Reading the interface between a nanobody and a DUF2622 domain-containing protein

The starting design is a 123-residue nanobody (VHH) that sits against its target, a DUF2622 domain-containing protein, using all three CDR loops and part of its framework. Every structure and binding effect here is a model prediction, so experiments might show something different.

Target sequence: MAQFVTRVELLNASSDDYEKLHGEMKKRFFERNISGDDGKTYTLPTATYSIDSSLPIEEVRNSAVSAAAETGKVAWVITSGSTLSWSLPIEQ

Starting design: QVQLVETGGGLVQAGGSLRLSCVASGGTYRLESAGWFRQAPGKERDFVAGIIWSSGTTYYQDSVKGRFTISRDNAKNTVYLQMNSLKPEDTAVYYCKALFSDIANPNDWVDVWGRGTLVTVSS

Backbone model:
């Protein structure tokens, strides 16, 4: 079980394309927030997602690539399972 | 309002099989995706399997691949988990999770969890 963070950038995309992306990522159980060790939930930056999963990192990345493909836009995708440090607002 | 009801849990011997069902009910919502998660005592809730409703695309945790199968019945708004070759380590409360969109307001999404169904696998 690991916490993964994925950032997706859609090239030449509108706000509607990003709304489509958010829905496709959510269908695949990605969240737009992240849980800290303090038990609190924080809001991630634009088009940045987290998922807690036992899947291999490549499968997590491929799931995000599949979500981005549904927008029809060229996408850049990066997934990390490494230690994170952040300055983010608590999600309300 | 939308509700998910899991059934099919129980006690089974190692090597046995169970089929879990999760029935979605309520309102003017469309099911967009569904999945099964499990929580063993003292552990965090962990992903088991998921399905994208429109495409039928499935995803599995490595430890259940080849043993568990997620499927759907569009007409009944039901997602299934067929669990074969069960092991004691599969013992957990199994939760259904689903994402719904509002038919009248398609950008309104709602995450829903079921109450869970206990699966106990004895040696």

Numbering runs sequentially along each chain, with no antibody scheme. The CDRs meet a helical stretch of the target, with binder E32, S33, I52, L99, W109 and D111 gathered around target G23, K26, K27 and R28. In the adjoining target loop, F29 lies against binder F37, F47 and K97, and E31 pairs with that same lysine. Binder framework residues D46 and D62 reach target M1, S54 and P56.

Each round makes replacements in the parent, the best design so far, and compares the variant with it.

Round 1. Binder I52 in CDR2 rests on target K27 and R28, and binder L99 in CDR3 on target K26 and K27. Would I52L + L99W likely compromise the binder's hold?

Result: Yes, the predicted hold loosens, and the parent stays. The variant cannot be placed reliably on the target. Tryptophan may be too bulky, or leucine's different branching may fit poorly, but the pair does not separate these effects.

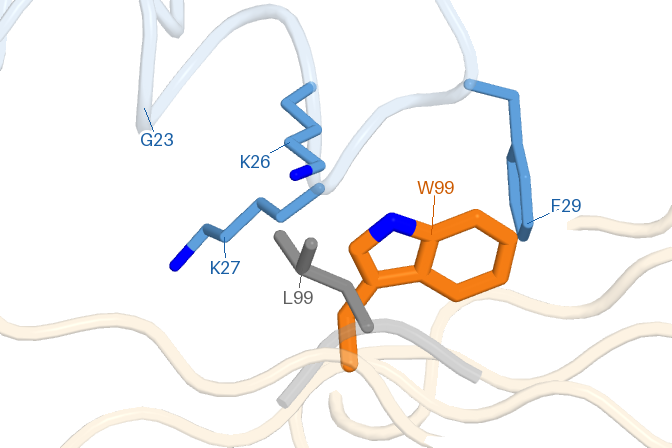
L99W is shown with the old side chain in gray, the new one in orange, and target G23, K26, K27 and F29 in blue. Throughout, dashed lines are the polar contacts of just the one model drawn; only those that persist from model to model count as bonds in the text.

Round 2. Binder S33 in CDR1 touches target K27 and hydrogen-bonds to its backbone, while binder W109 in CDR3 covers target G23 and K26. Should S33E + W109Q go forward in affinity maturation?

Result: No; it is predicted to undermine binding. No dependable complex emerges. A short hydrogen bond and a broad aromatic contact are both at risk, and either loss could be responsible.

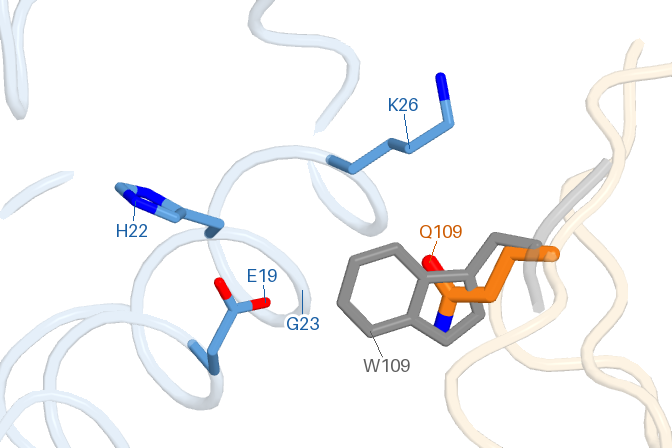
W109Q is overlaid on the parent's pose, beside target E19, H22, G23 and K26.

Round 3. Binder Y59 in CDR2 only grazes target R28, S63 and S66. Does the Y59N variant bind more tightly or more loosely than the parent?

Result: More tightly, by prediction, and it becomes the parent. N59 just brushes target L55, and the salt bridge from binder K97 to target E31 disappears. These contacts do not explain the gain.

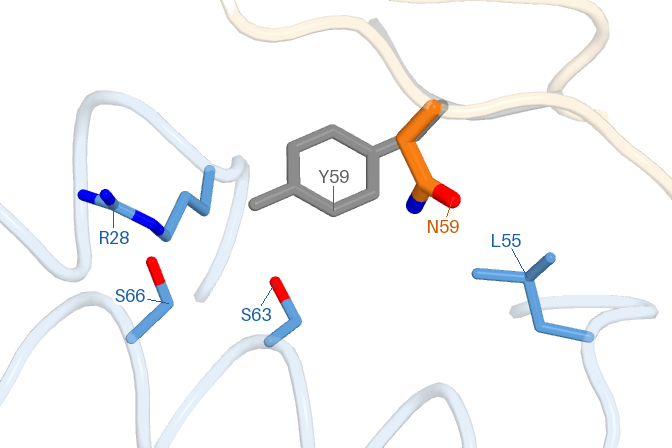
Y59N is shown with target R28, L55, S63 and S66.

Round 4. Binder S33 bonds to the backbone of target K27, and binder K97 in CDR3 leans on target F29. Does S33T + K97Y make the binder less effective?

Result: Yes, far less effective in the model, and the pair is dropped. The binding position becomes uncertain. Both replacements add bulk, a methyl group at 33 and a ring at 97, so crowding is a plausible cause.

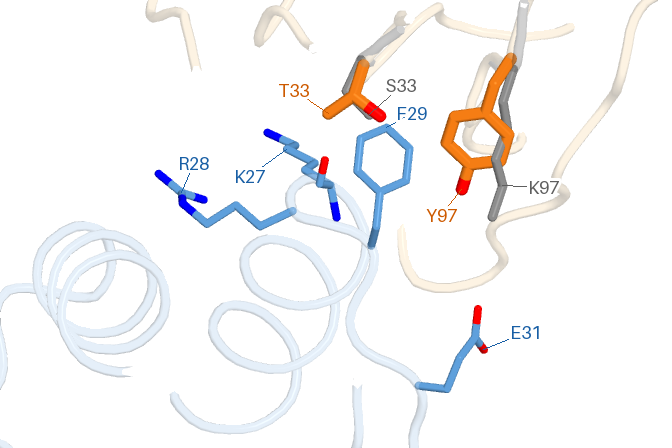
S33T + K97Y is overlaid on the parent's pose, with target K27, R28, F29 and E31.

Round 5. Binder E32 in CDR1 lies along target K27 and forms a salt bridge with it, while binder L99 touches target K26 and K27. Would E32D + L99A be a stronger or a weaker candidate?

Result: Much weaker, the prediction suggests, so the parent stands. There is no trustworthy structure to inspect. Aspartate keeps the charge but shortens its reach, and alanine offers little contact surface; either could matter.

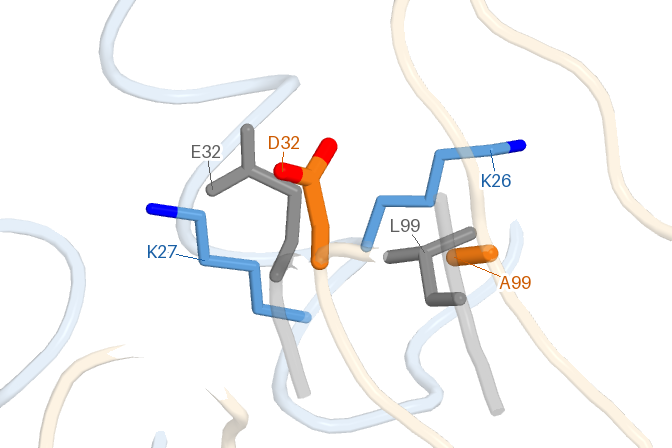
E32D + L99A is shown with target K26 and K27.

Round 6. Binder E32, the salt-bridge partner of target K27, now changes alone. Does the E32L variant bind less well than the parent?

Result: Yes, it is predicted to bind far less well and is set aside. The model finds no convincing way to seat it. Leucine can lie against a lysine's carbon chain but cannot pair with its charge, which suggests that the carboxylate matters.

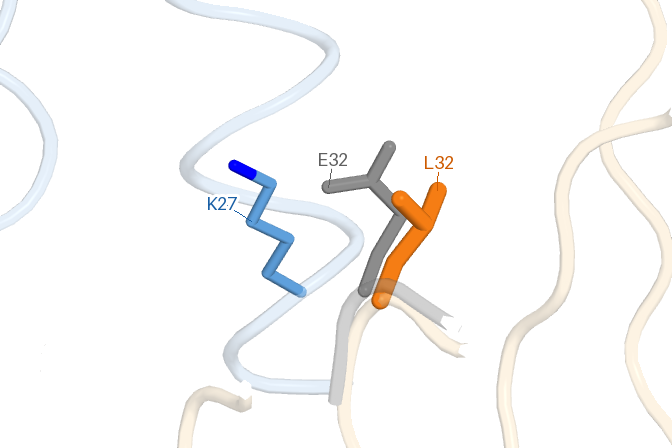
E32L is shown with target K27.

Round 7. In CDR1, binder S33 bonds to the backbone of target K27, and binder G35 makes faint contact with target F29. Would S33K + G35S likely compromise the hold on the target?

Result: Yes, the computed hold is severely compromised, and neither replacement is kept. The arrangement of the complex is unresolved. The new lysine may be repelled by target K27 and R28, and the new serine may lack room near target F29.

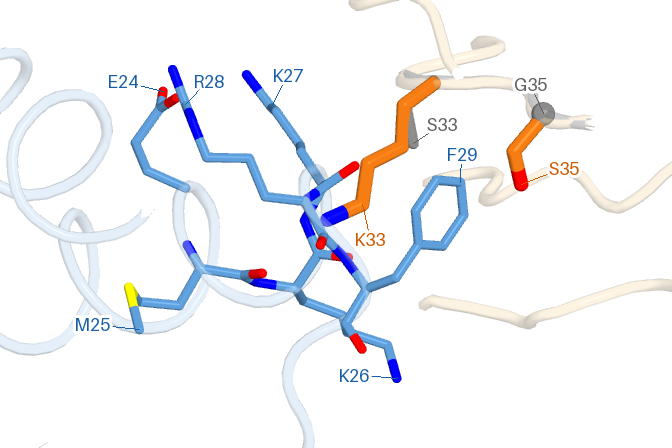
S33K + G35S is overlaid on the parent's pose, with target E24 through F29.

Round 8. Binder E32 offers target K27 both a contact surface and an opposite charge. Should E32A go forward in affinity maturation?

Result: No; it appears to undermine binding in the model, which gives no reliable placement. Alanine and leucine differ in size, yet both fall short of glutamate, so the missing salt bridge is the likely common cause.

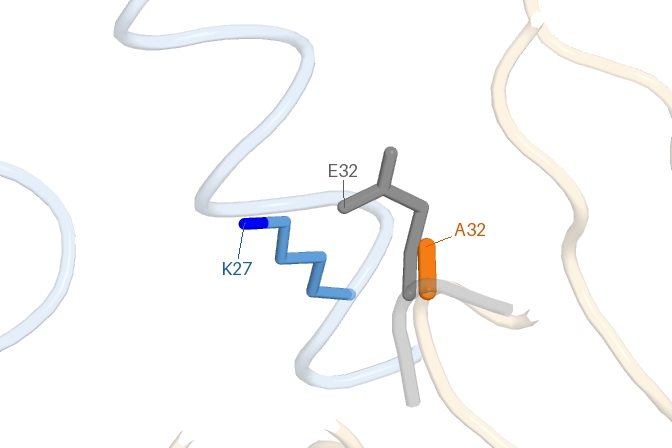
E32A is shown with target K27.

Round 9. Binder S33 meets the backbone of target K27. Binder D111 in CDR3 forms a salt bridge with target K26 and sits near the similarly charged target E31. Does S33R + D111E bind more tightly or more loosely than the parent?

Result: Far more loosely, as predicted here, and the parent is retained. New contacts cannot be assigned with confidence. Arginine brings bulk and positive charge to a basic patch, while the longer glutamate might disturb the pairing with target K26.

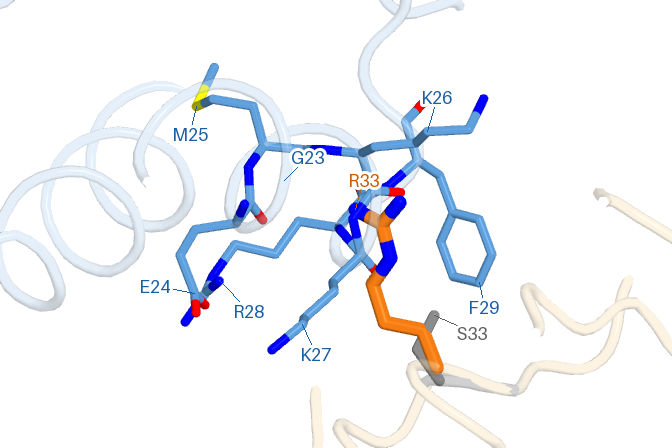
S33R is overlaid on the parent's pose, with target G23 through F29.

Round 10. Binder S33 sits against target K27, and in this parent W109 spans target G23, K26 and K27. Does S33Q + W109K render the binder less effective?

Result: Yes, it is expected to be much less effective and is discarded. The variant has no well-defined position. Glutamine may be too long to reproduce serine's hydrogen bond, and lysine at 109 trades a flat ring for a charge that the target's lysines could repel.

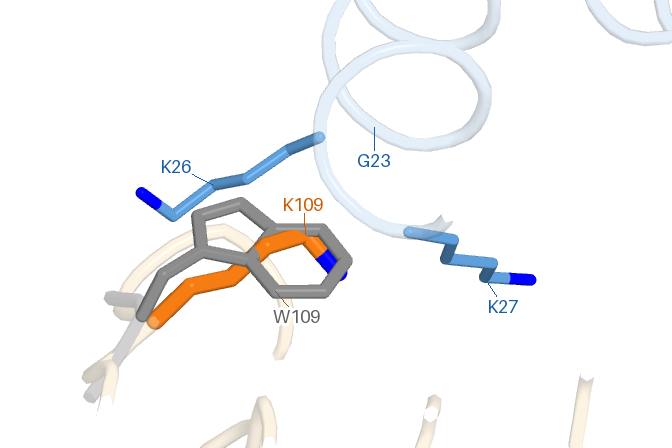
W109K is overlaid on the parent's pose, with target G23, K26 and K27.

Round 11. Binder G35 lightly touches target F29, and binder I52 rests on target K27 and R28. Would G35V + I52V be a stronger or a weaker candidate?

Result: Weaker, according to the model, leaving the parent unchanged. With no secure structure, the cause is a guess: valine might crowd target F29 from position 35 or provide too little surface at 52.

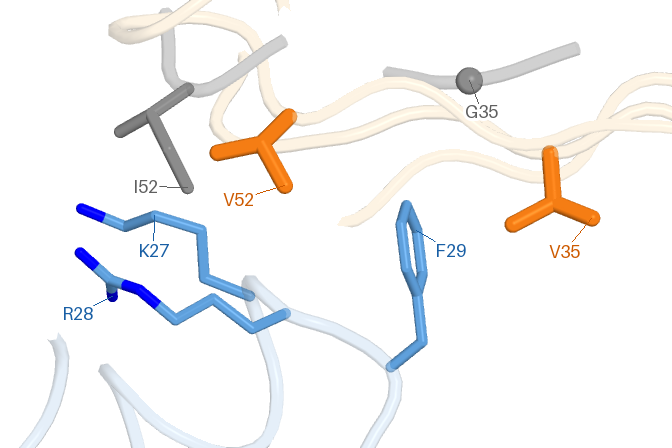
G35V + I52V is shown with target K27, R28 and F29.

Round 12. Binder I52 sets a nonpolar side chain against target K27 and R28. Does the I52T variant bind less well than the parent?

Result: Yes, less well by prediction, and it is not kept. Its placement is uncertain. Lysine and arginine have carbon chains beneath their charged tips, and the smaller, more polar threonine probably covers these less well than isoleucine does.

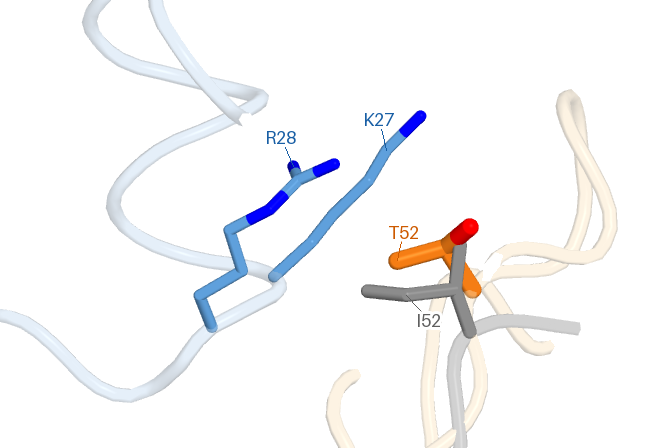
I52T is shown with target K27 and R28.

Round 13. Binder A34 in CDR1 skims target F29, and binder L99 lies against target K26 and K27. Would A34V + L99N likely compromise the binder's hold?

Result: Unlikely; the predicted hold tightens greatly, and this variant becomes the parent. V34 still only skims target F29, whereas N99 touches target K26 and hydrogen-bonds to its backbone. Binder K97 regains its salt bridge with target E31, though it also approaches the positive target K26, and binder N107 now meets target E19. The amide's backbone bond may help seat CDR3, but valine could contribute by shaping the binder, and neither replacement is tested alone.

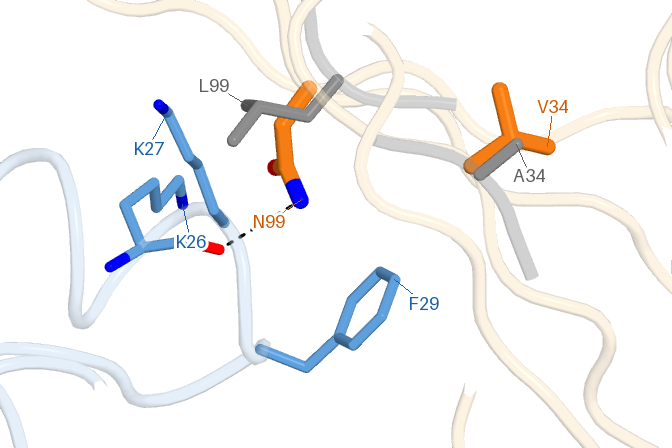
A34V + L99N is shown with target K26, K27 and F29.

Round 14. In CDR3, binder N107 touches target E19, and binder W109 covers target G23, K26 and K27. Should N107T + W109G go forward in affinity maturation?

Result: No; it is predicted to undermine binding severely. T107 keeps the contact with target E19, but G109 scarcely reaches target K26. Binder D111 no longer rests against that lysine, and binder K97 is no longer close to its charge. Losing the tryptophan ring seems the likeliest cause, although threonine may share the blame.

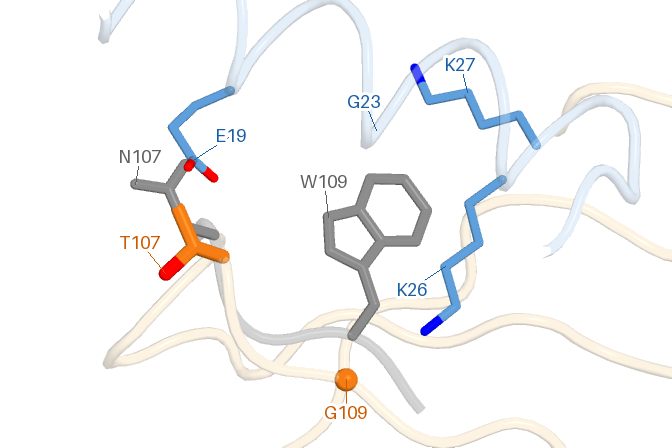
N107T + W109G is shown with target E19, G23, K26 and K27.

Round 15. Binder S54 in CDR2 brushes target K27, and binder N107 lies against target E19. Does S54D + N107K bind more tightly or more loosely than the parent?

Result: More tightly in the model, and both replacements carry forward. Binder D54 makes no lasting contact with the target. K107 stays against target E19 and adds a salt bridge to target D16. A long, positive side chain plausibly suits this acidic part of the helix, though D54 might also help through longer-range attraction to the basic patch.

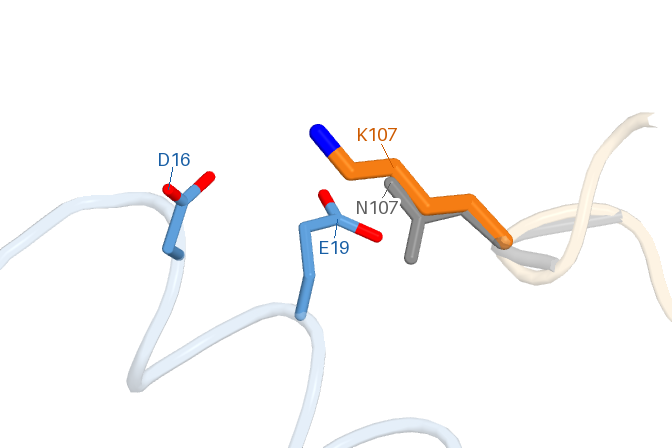
N107K is shown with target D16 and E19.

Round 16. Binder W109 spreads its double ring over target G23, K26 and K27. Does W109Y make the binder less effective?

Result: Yes, it is predicted to be less effective, so tryptophan stays. Y109 still contacts target G23 and K26 but loses K27. Target G23 has no side chain, which likely leaves a shallow surface that the larger ring can cover while still reaching both lysines.

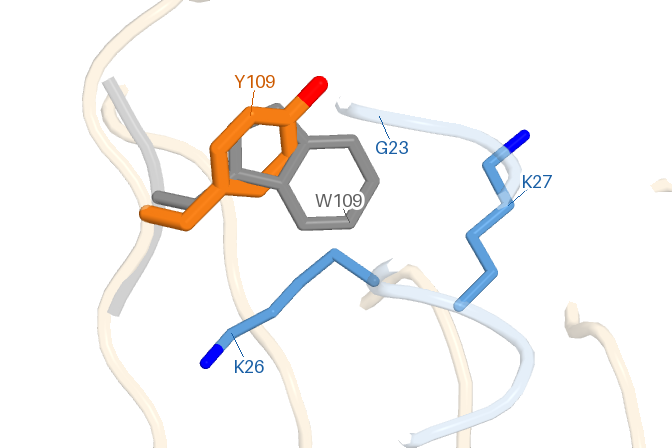
W109Y is shown with target G23, K26 and K27.

Round 17. Binder G35 has only marginal contact with target F29. Would the G35I variant be a stronger or a weaker candidate?

Result: Far weaker, the model suggests, and it is rejected. No credible binding arrangement is found. Serine and valine here also appear in losing variants, and this single replacement supports the inference that glycine leaves needed space, perhaps for target F29.

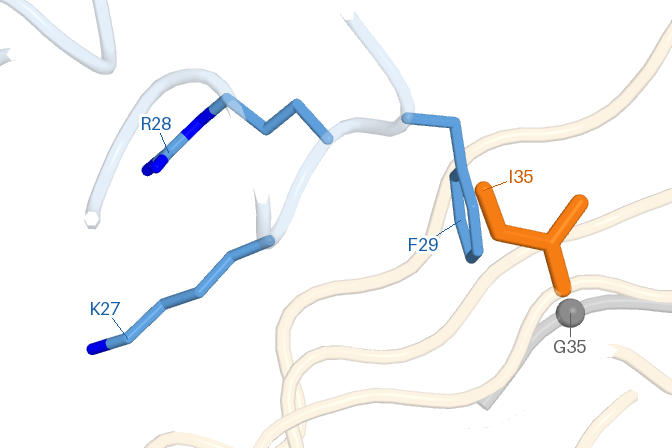
G35I is overlaid on the parent's pose, with target K27, R28 and F29.

The best design overall is the parent from round 15, which carries A34V + S54D + Y59N + L99N + N107K. It is predicted to bind far better than the starting design, and its interface is modelled with confidence.

Final design: QVQLVETGGGLVQAGGSLRLSCVASGGTYRLESVGWFRQAPGKERDFVAGIIWDSGTTNYQDSVKGRFTISRDNAKNTVYLQMNSLKPEDTAVYYCKANFSDIANPKDWVDVWGRGTLVTVSS

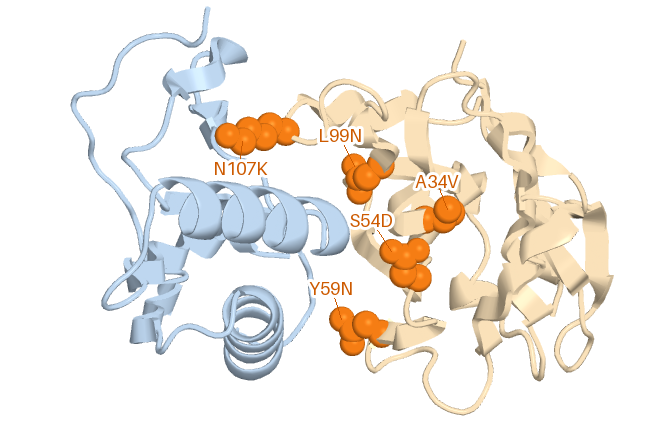
The whole final complex is shown with the target in pale blue, the binder in pale orange, and the side chains that differ from the start as orange spheres.

Against this target, the predictions favor a binder that matches the changing charge along the helix. Acidic binder E32 and D111 pair with target K27 and K26, respectively, while basic binder K107 reaches target D16. Short polar side chains, binder S33 and N99, hydrogen-bond to the target backbone. Nonpolar cover comes from binder I52 on target R28 and from the large ring of binder W109 across target G23, K26 and K27. Single replacements support E32, G35, I52 and W109, whereas the evidence for S33, N99, K107 and D111 comes from pairs.

Beyond the helix, the favored design surrounds target F29 with binder F37, F47 and K97, the last also pairing with target E31. Binder D46 hydrogen-bonds to target S54, and binder K65 forms a salt bridge with target E59, although no round tests the framework positions. Binder V34, D54 and N59 belong to improved designs without a clear role at the interface.

The predictions argue against removing the binder's charge at 32, adding a side chain at 35, putting a small polar residue at 52, or shrinking the ring at 109. Every variant that enlarges S33 also fares worse, so serine is the cautious choice there.